# Substitutions in a minibinder against ribonuclease VapC

The target was the bacterial ribonuclease VapC.

Target sequence: MIVVDANLLLYAYDDQSPFHNRARIWTEEVFSDAAPVGLPWQTIYAFLRIVTNPRLPGQHFSMAEGIATVDQWLTQPNVRLLSPSERHWLIFQQMLLEGQARGPMTTDAQLAALTIEYGGVLHTTDRDFSRFPGLRWINPLIQS

Starting binder sequence: MSDSLTLEVKDDKVIVRDENGREMEIPLEPGREPLLAFVYGKPGNRIISFIVRDPSTGKRYDVSVSKDSVKVEELN

Computed backbone of the complex, before any changes:
């Protein structure tokens, strides 16, 4: 299962990003393939918060545009929403402690724990995920 | 076109219509799985893009639609 970080999706919808074209092509390939895609709730929350924020550079989506975009993802037959199970807290504690996650890094630890919980591979451009032992992750934009 | 574009998907094409009634037709490969479209660019001047595949050659094309243009590029 491919677990998707918000940054990749943000790049795909931001034509000012130097990664825009690569991220857009990657998103289309992955979301139209037969292989399962795990879409964390955290990824959706981060995407909507950032694309609709008028104080940040970039997309300046209306909330209607943001919702329509997420709806498109969720209509793809290989895409599944990922929710934490009851086991999440134990895995998350391990990520917090072993990854030495503090403050904003607790969000990354949550994504790492969710990825491990579902036996997935996290796709992200953020090298900080190397701090989490047992997490499988790749940057798909440097390997394409 | 970004604020008032309408998109009509048919079996073998996409029709993009602006608020002035101008139409653009973009051929699609028949039987392609769900089309994922990307919306980006500035408010009031959005770009809609998607990737289509020619079933006869297997070649992929990146199609970008804006208010004044349609751009088609072959992907490697």

Every structure and binding outcome described here was predicted by computer, and none was measured.

## Aspartate in place of Tyr40

From what the model said, aspartate in place of the binder's Tyr40 likely had little effect on binding. On strand 4, the tyrosine had lain against the target's Tyr13, Asp15 and His20. Aspartate hydrogen-bonded to His20, but gave up Tyr13 and brought a negative charge near Asp15. New backbone hydrogen bonds from the neighbouring Val39 and Gly41 may have offset those costs. The starting design was kept.

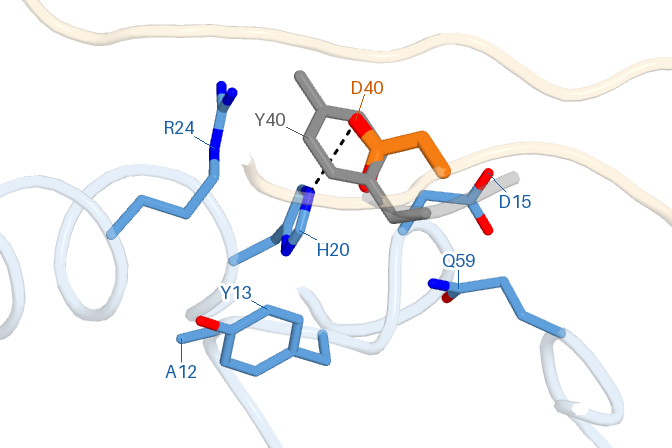
Aspartate in place of Tyr40 near the target's Tyr13, Asp15 and His20, with the old side chain gray, the new one orange and target residues blue. Each close-up shows one of several predicted models, with close polar atoms joined by dashes; the text counts only contacts that most of the models share.

## Glutamine in place of Arg60

When glutamine replaced the binder's Arg60, the predicted complex was about as tight as before. The strand 6 arginine had formed a salt bridge with the target's Glu29, which glutamine only grazed. That ion pair apparently contributed little, but with nothing gained, arginine stayed.

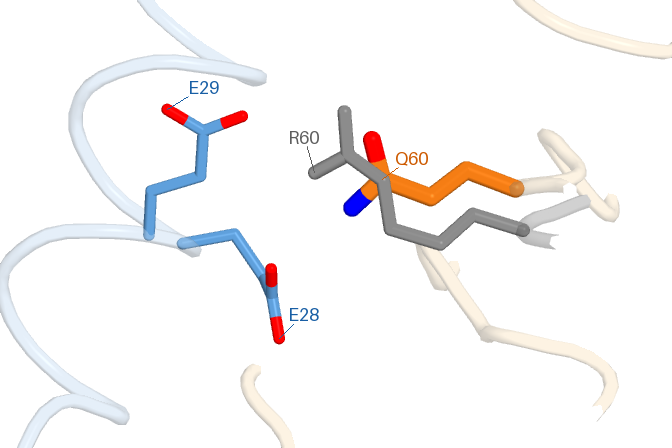
Glutamine in place of Arg60, beside the target's Glu28 and Glu29.

## Histidine in place of Arg46

All told, the variant with histidine in place of Arg46 was predicted to bind more weakly. From a binder loop, arginine had hydrogen-bonded to the target backbone at Gln59 and His60 and paired with Glu65. The variant could not be placed reliably, but histidine, shorter and mostly uncharged, probably could not do both jobs. It was set aside.

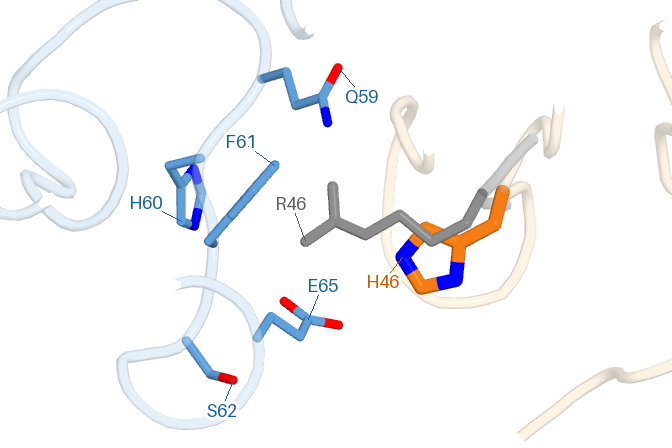
Histidine in place of Arg46, with the target's Gln59, His60 and Glu65.

## Glutamate, lysine and isoleucine in place of Pro34, Leu36 and Val39

By the model's account, glutamate in place of Pro34, lysine in place of Leu36 and isoleucine in place of Val39 likely diminished binding greatly. Pro34 and Val39 had only brushed the target, whereas the loop residue Leu36 had nestled against its Thr27, Phe31 and Gln72. A charge in that partly hydrophobic site was a plausible cause, though the combined changes and an uncertain binding mode left this open. None was kept.

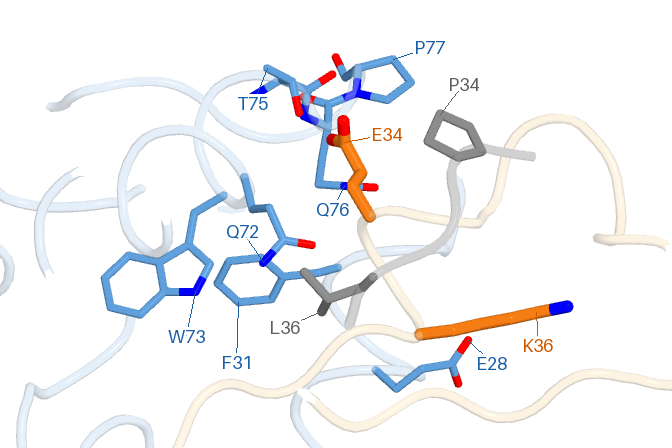
Lysine in place of Leu36 and glutamate in place of Pro34, laid onto the earlier design's pose near the target's Phe31, Gln72 and Gln76.

## Alanine, phenylalanine and lysine in place of Pro34, Tyr40 and Arg46

With alanine in place of Pro34, phenylalanine in place of Tyr40 and lysine in place of Arg46, the predicted complex was far weaker. No dependable arrangement emerged. Alanine would have loosened the loop, phenylalanine lacked the tyrosine hydroxyl, and lysine offered fewer hydrogen-bond donors to the target backbone than arginine. Their effects could not be separated, and the starting design remained.

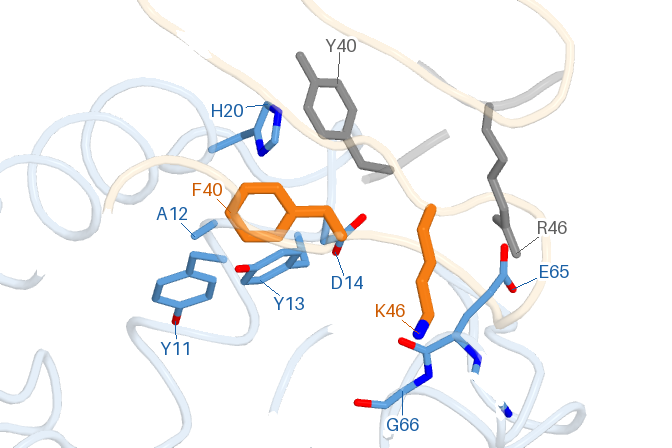
Phenylalanine in place of Tyr40 and lysine in place of Arg46, laid onto the earlier design's pose by the target's Tyr13, His20 and Glu65.

## Glutamine in place of Glu33

On balance, the variant with glutamine in place of Glu33 was expected to bind more strongly. The glutamate, in a binder loop, had made no lasting contact, while glutamine settled against the target's Ser32. Removing a negative charge may also have helped beside a target stretch carrying Glu28, Glu29 and Asp33. This became the best design so far.

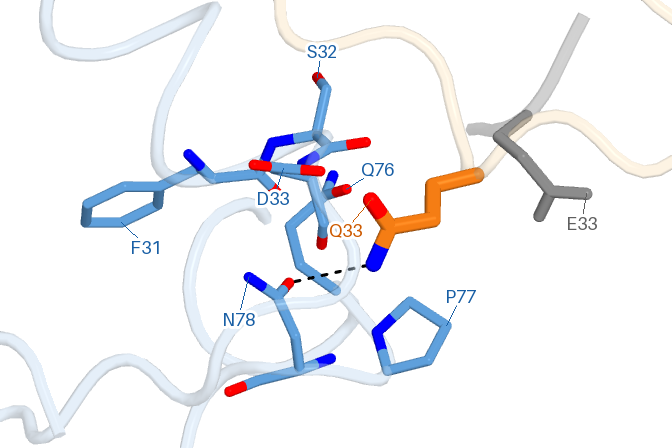
Glutamine in place of Glu33, near the target's Ser32 and Asp33.

## Alanine in place of Leu36

According to the model, alanine in place of Leu36 likely weakened binding severely. Leucine had filled the space among the target's Thr27, Phe31 and Gln72, and without it the binder found no convincing position. A methyl group presumably left too much of that space empty. As a lone substitution, this marked Leu36 as a likely anchor, and leucine was retained.

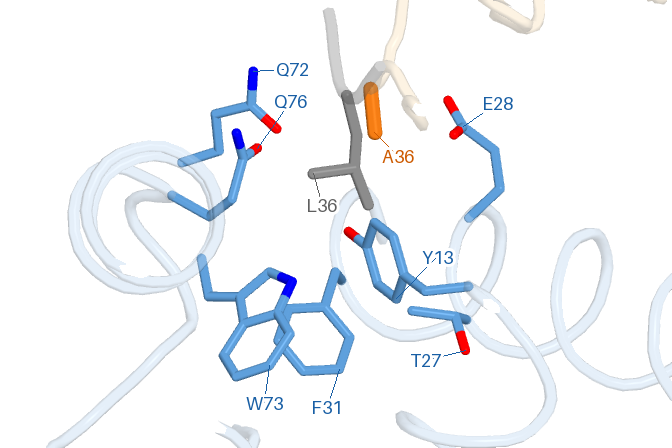
Alanine in place of Leu36, among the target's Thr27, Phe31 and Gln72.

## Valine, methionine and glycine in place of Gln33, Phe38 and Asp62

When valine went in place of Gln33, methionine in place of Phe38 and glycine in place of Asp62, the modelled complex was much weaker. The Phe38 ring on strand 4 had rested against the target's Ala12, Tyr13, Arg24, Thr27 and Glu28. Asp62 on strand 6 had formed a salt bridge with Arg24, and Gln33 had touched Ser32. The variant's placement was unreliable, and losing the flat ring, the ion pair or the Ser32 contact could each have contributed. It was dropped.

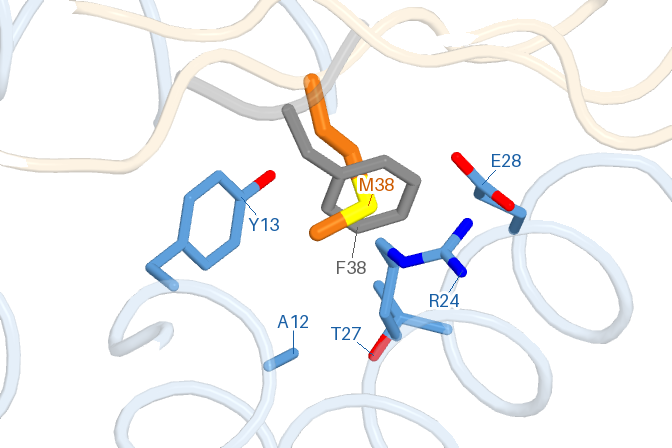
Methionine in place of Phe38, with the target's Ala12, Tyr13, Arg24, Thr27 and Glu28.

## Glutamate in place of Tyr40

Overall, the variant with glutamate in place of Tyr40 was predicted to bind about as well as the best design so far. Glutamate stayed against the target's Asp15 and His20, hydrogen-bonded to the latter and reached Arg24 for a salt bridge. However, it lost Tyr13, and the binder's Phe38 slipped off Glu28. Polar gains seemed to balance lost packing, and tyrosine stayed.

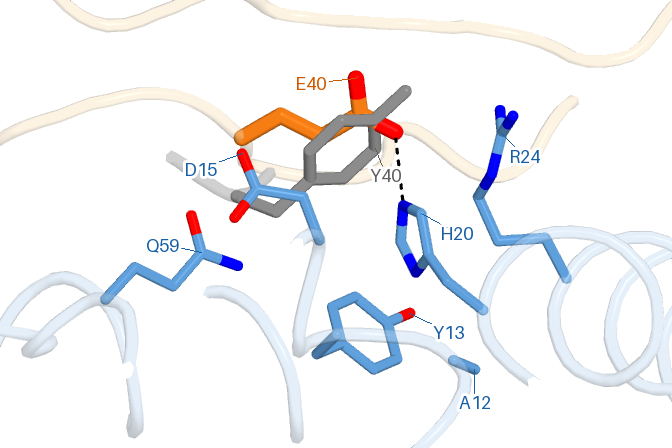
Glutamate in place of Tyr40, near the target's Asp15, His20 and Arg24.

## Leucine in place of Pro34

From what the model said, leucine in place of Pro34 likely reduced binding sharply. In the best design so far, this loop proline lay against the target's Pro77 and made a backbone hydrogen bond to Gln76. The leucine variant had no trustworthy pose to inspect. Its bulk may have suited this turn poorly, and it was not adopted.

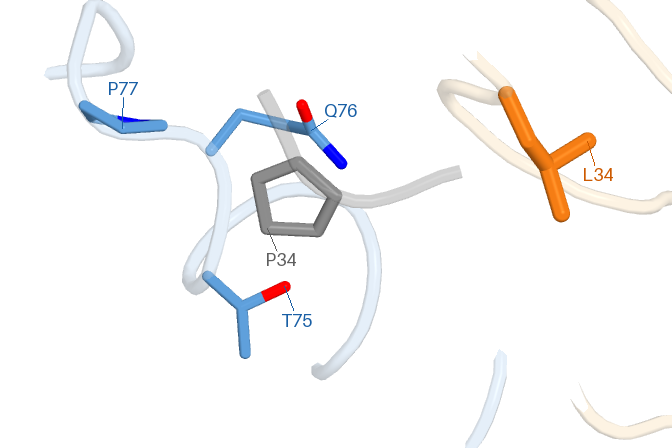
Leucine in place of Pro34, laid onto the earlier design's pose beside the target's Gln76 and Pro77.

## Alanine, lysine and proline in place of Pro34, Leu35 and Val39

Once alanine was in place of Pro34, lysine in place of Leu35 and proline in place of Val39, the predicted complex was tighter. Ala34 let go of the target. Lys35, where leucine had hardly made contact, took over both the backbone hydrogen bond to Gln76 and the packing on Ser32 formerly supplied by the binder's Gln33. Pro39 sat against the target's Tyr13, which valine had only skimmed.

Farther away, the binder's N-terminal segment engaged: Ser4 hydrogen-bonded to the target's Ser62, the Leu5 backbone bonded to Glu65, and Thr6 met Ala64. The binder's Ser49 lost its hydrogen bond to Arg24. No single substitution could be credited, but Pro34 was evidently dispensable in this company. All three were carried forward.

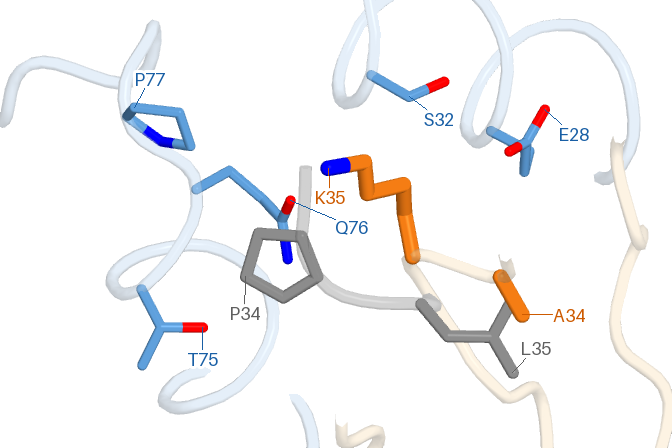
Lysine in place of Leu35 and alanine in place of Pro34, near the target's Ser32, Gln76 and Pro77.

## Glutamate in place of Tyr40, next to Pro39

All told, this variant with glutamate in place of Tyr40 was computed to bind more weakly than the best design so far. Glutamate again bonded to the target's His20 and Arg24, but now its charge sat close to Asp15. The binder's Ser4 and Leu5 also lost their hydrogen bonds, which new backbone bonds to the target's Glu28 and Gln59 apparently did not repay. A previously neutral substitution thus seemed to depend on its surroundings, and Tyr40 was kept.

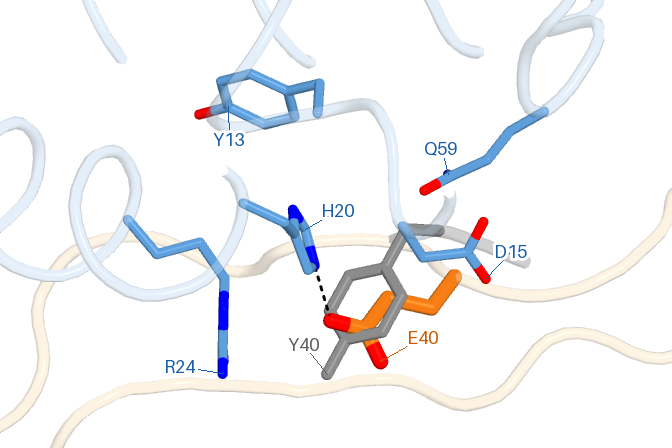
Glutamate in place of Tyr40, with the target's Asp15, His20 and Arg24.

## Methionine, histidine and lysine in place of Leu5, Lys35 and Arg46

The model suggested that methionine in place of Leu5, histidine in place of Lys35 and lysine in place of Arg46 likely diminished binding. Met5, on strand 1, lost the backbone bond to the target's Glu65, and its neighbours Ser4 and Thr6 lost their contacts too. His35 exchanged the Gln76 bond for bonds to Glu28. Lys46 still reached the His60 backbone but not Gln59 or Glu65. The weakened grip around Glu65 may have mattered most, though no change was isolated. None was kept.

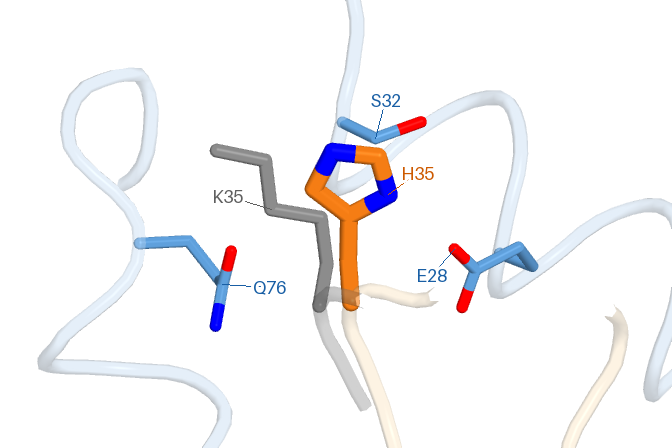
Histidine in place of Lys35, with the target's Glu28, Ser32 and Gln76.

## Serine in place of Lys35

When serine was introduced in place of Lys35, the predicted complex was weaker. The short side chain barely reached the target's Ser32, and the backbone bond to Gln76 disappeared, as did the hydrogen bonds of the binder's Ser4 and Leu5. Lysine's length, and perhaps its charge near an acidic helix, may have helped seat the whole binder. It stayed.

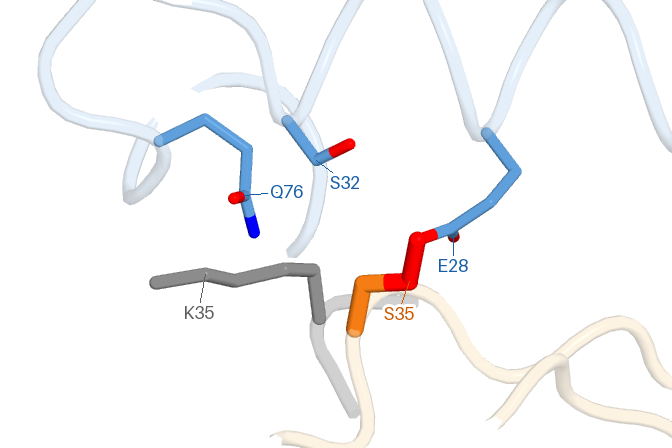
Serine in place of Lys35, near the target's Glu28, Ser32 and Gln76.

## Leucine in place of Ile51

In the end, the variant with leucine in place of Ile51 was expected to bind far more weakly. Both side chains lay against the target's helical Ile25 and Glu28, so the contacts did not explain the drop. Isoleucine's β-branched shape may have better supported strand 5 or fitted the helix more closely. It was retained.

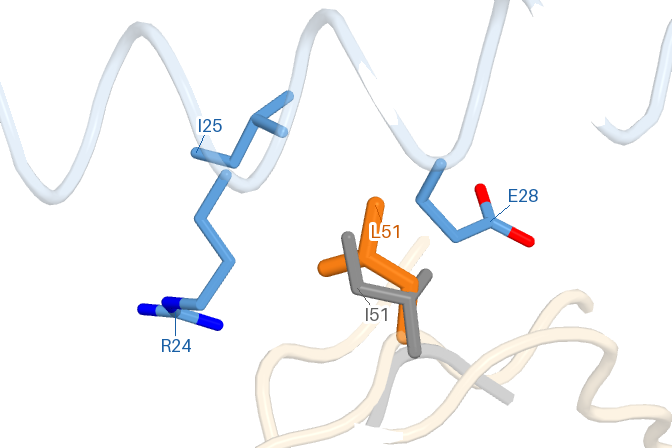
Leucine in place of Ile51, against the target's Ile25 and Glu28.

## Lysine in place of Pro55

Going by the model, lysine in place of Pro55 likely enhanced binding. Neither residue made steady contact with the target from this loop. Elsewhere, the binder's Ser49 traded packing on Arg24 for a hydrogen bond to it, while Tyr40 lost the target's Tyr13 and Arg46 lost Gln59. These shifts gave no clear explanation, although a freer loop or added positive charge might have helped. This became the best design so far.

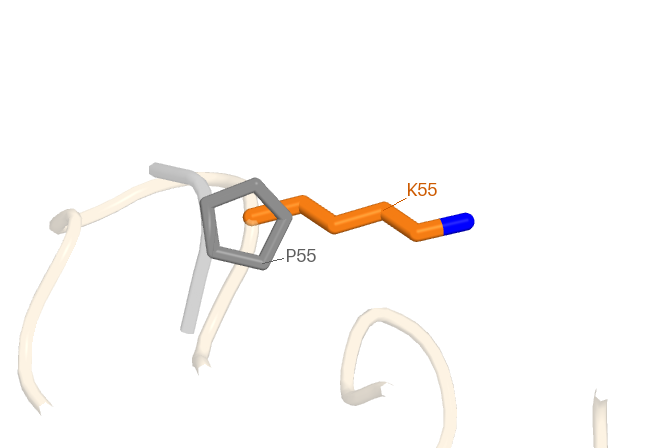
Lysine in place of Pro55, with no target residue close enough to be drawn.

## Tyrosine, lysine and asparagine in place of Leu5, Phe38 and Ser49

With tyrosine in place of Leu5, lysine in place of Phe38 and asparagine in place of Ser49, the modelled complex was far weaker. Tyr5 lost the backbone bond to the target's Glu65, while Asn49 preserved the hydrogen bond to Arg24. Lys38 kept only Tyr13 from the broad patch that phenylalanine had covered. That made the missing ring the leading suspect, though it was not tested alone. The variant was discarded.

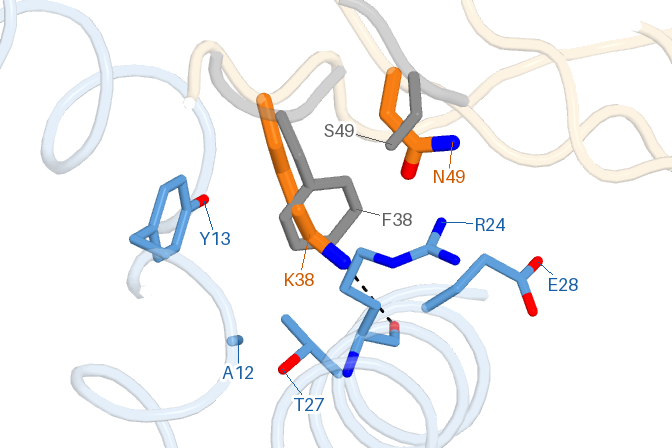
Lysine in place of Phe38 and asparagine in place of Ser49, near the target's Tyr13, Arg24 and Glu28.

## The best design and what VapC favors

The best design overall carried Gln33, Ala34, Lys35, Pro39 and Lys55. It was predicted to bind far better than the starting design, with a confidently modelled interface.

Final binder sequence: MSDSLTLEVKDDKVIVRDENGREMEIPLEPGRQAKLAFPYGKPGNRIISFIVRDKSTGKRYDVSVSKDSVKVEELN

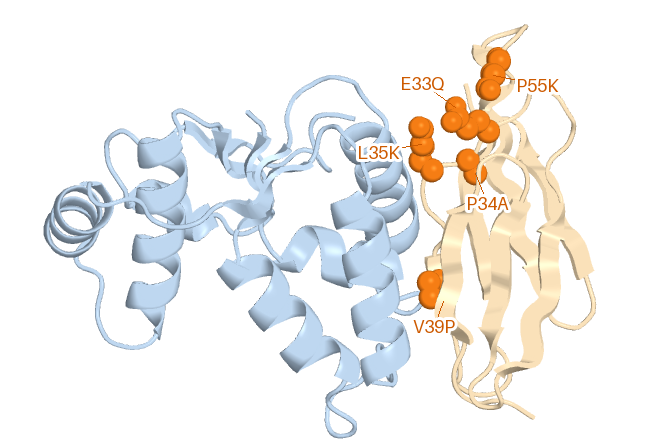
The whole final complex, with the target pale blue, the binder pale orange and side chains that differ from the start as orange spheres.

The predictions favored a hydrophobic centre on the binder: leucine at 36 against the target's Thr27 and Phe31, isoleucine at 51 against Ile25 and, on less direct evidence, an aromatic ring at 38 between Tyr13 and the helix bearing Arg24. Proline at 39 added packing on Tyr13 and Phe61.

Around that centre, they favored arginine at binder position 46 to join the target's His60 backbone and Glu65, lysine at 35 by Ser32 and Gln76, neutral glutamine at 33 and lysine at the non-contacting position 55. Hydrogen bonds from the binder's Ser4 and Leu5 to the target's Ser62 and Glu65 accompanied the strongest predicted binding. The binder's Arg53, Arg60 and Asp62 paired with the target's Glu28, Glu29 and Arg24, although the Arg60 bridge seemed expendable.

The predictions argued against shrinking Leu36, altering the branching of Ile51, shortening Lys35 or Arg46, putting leucine at 34 and, more tentatively, placing a charge at 36 or 38. An acid at 40, near the target's Asp15, was at best neutral.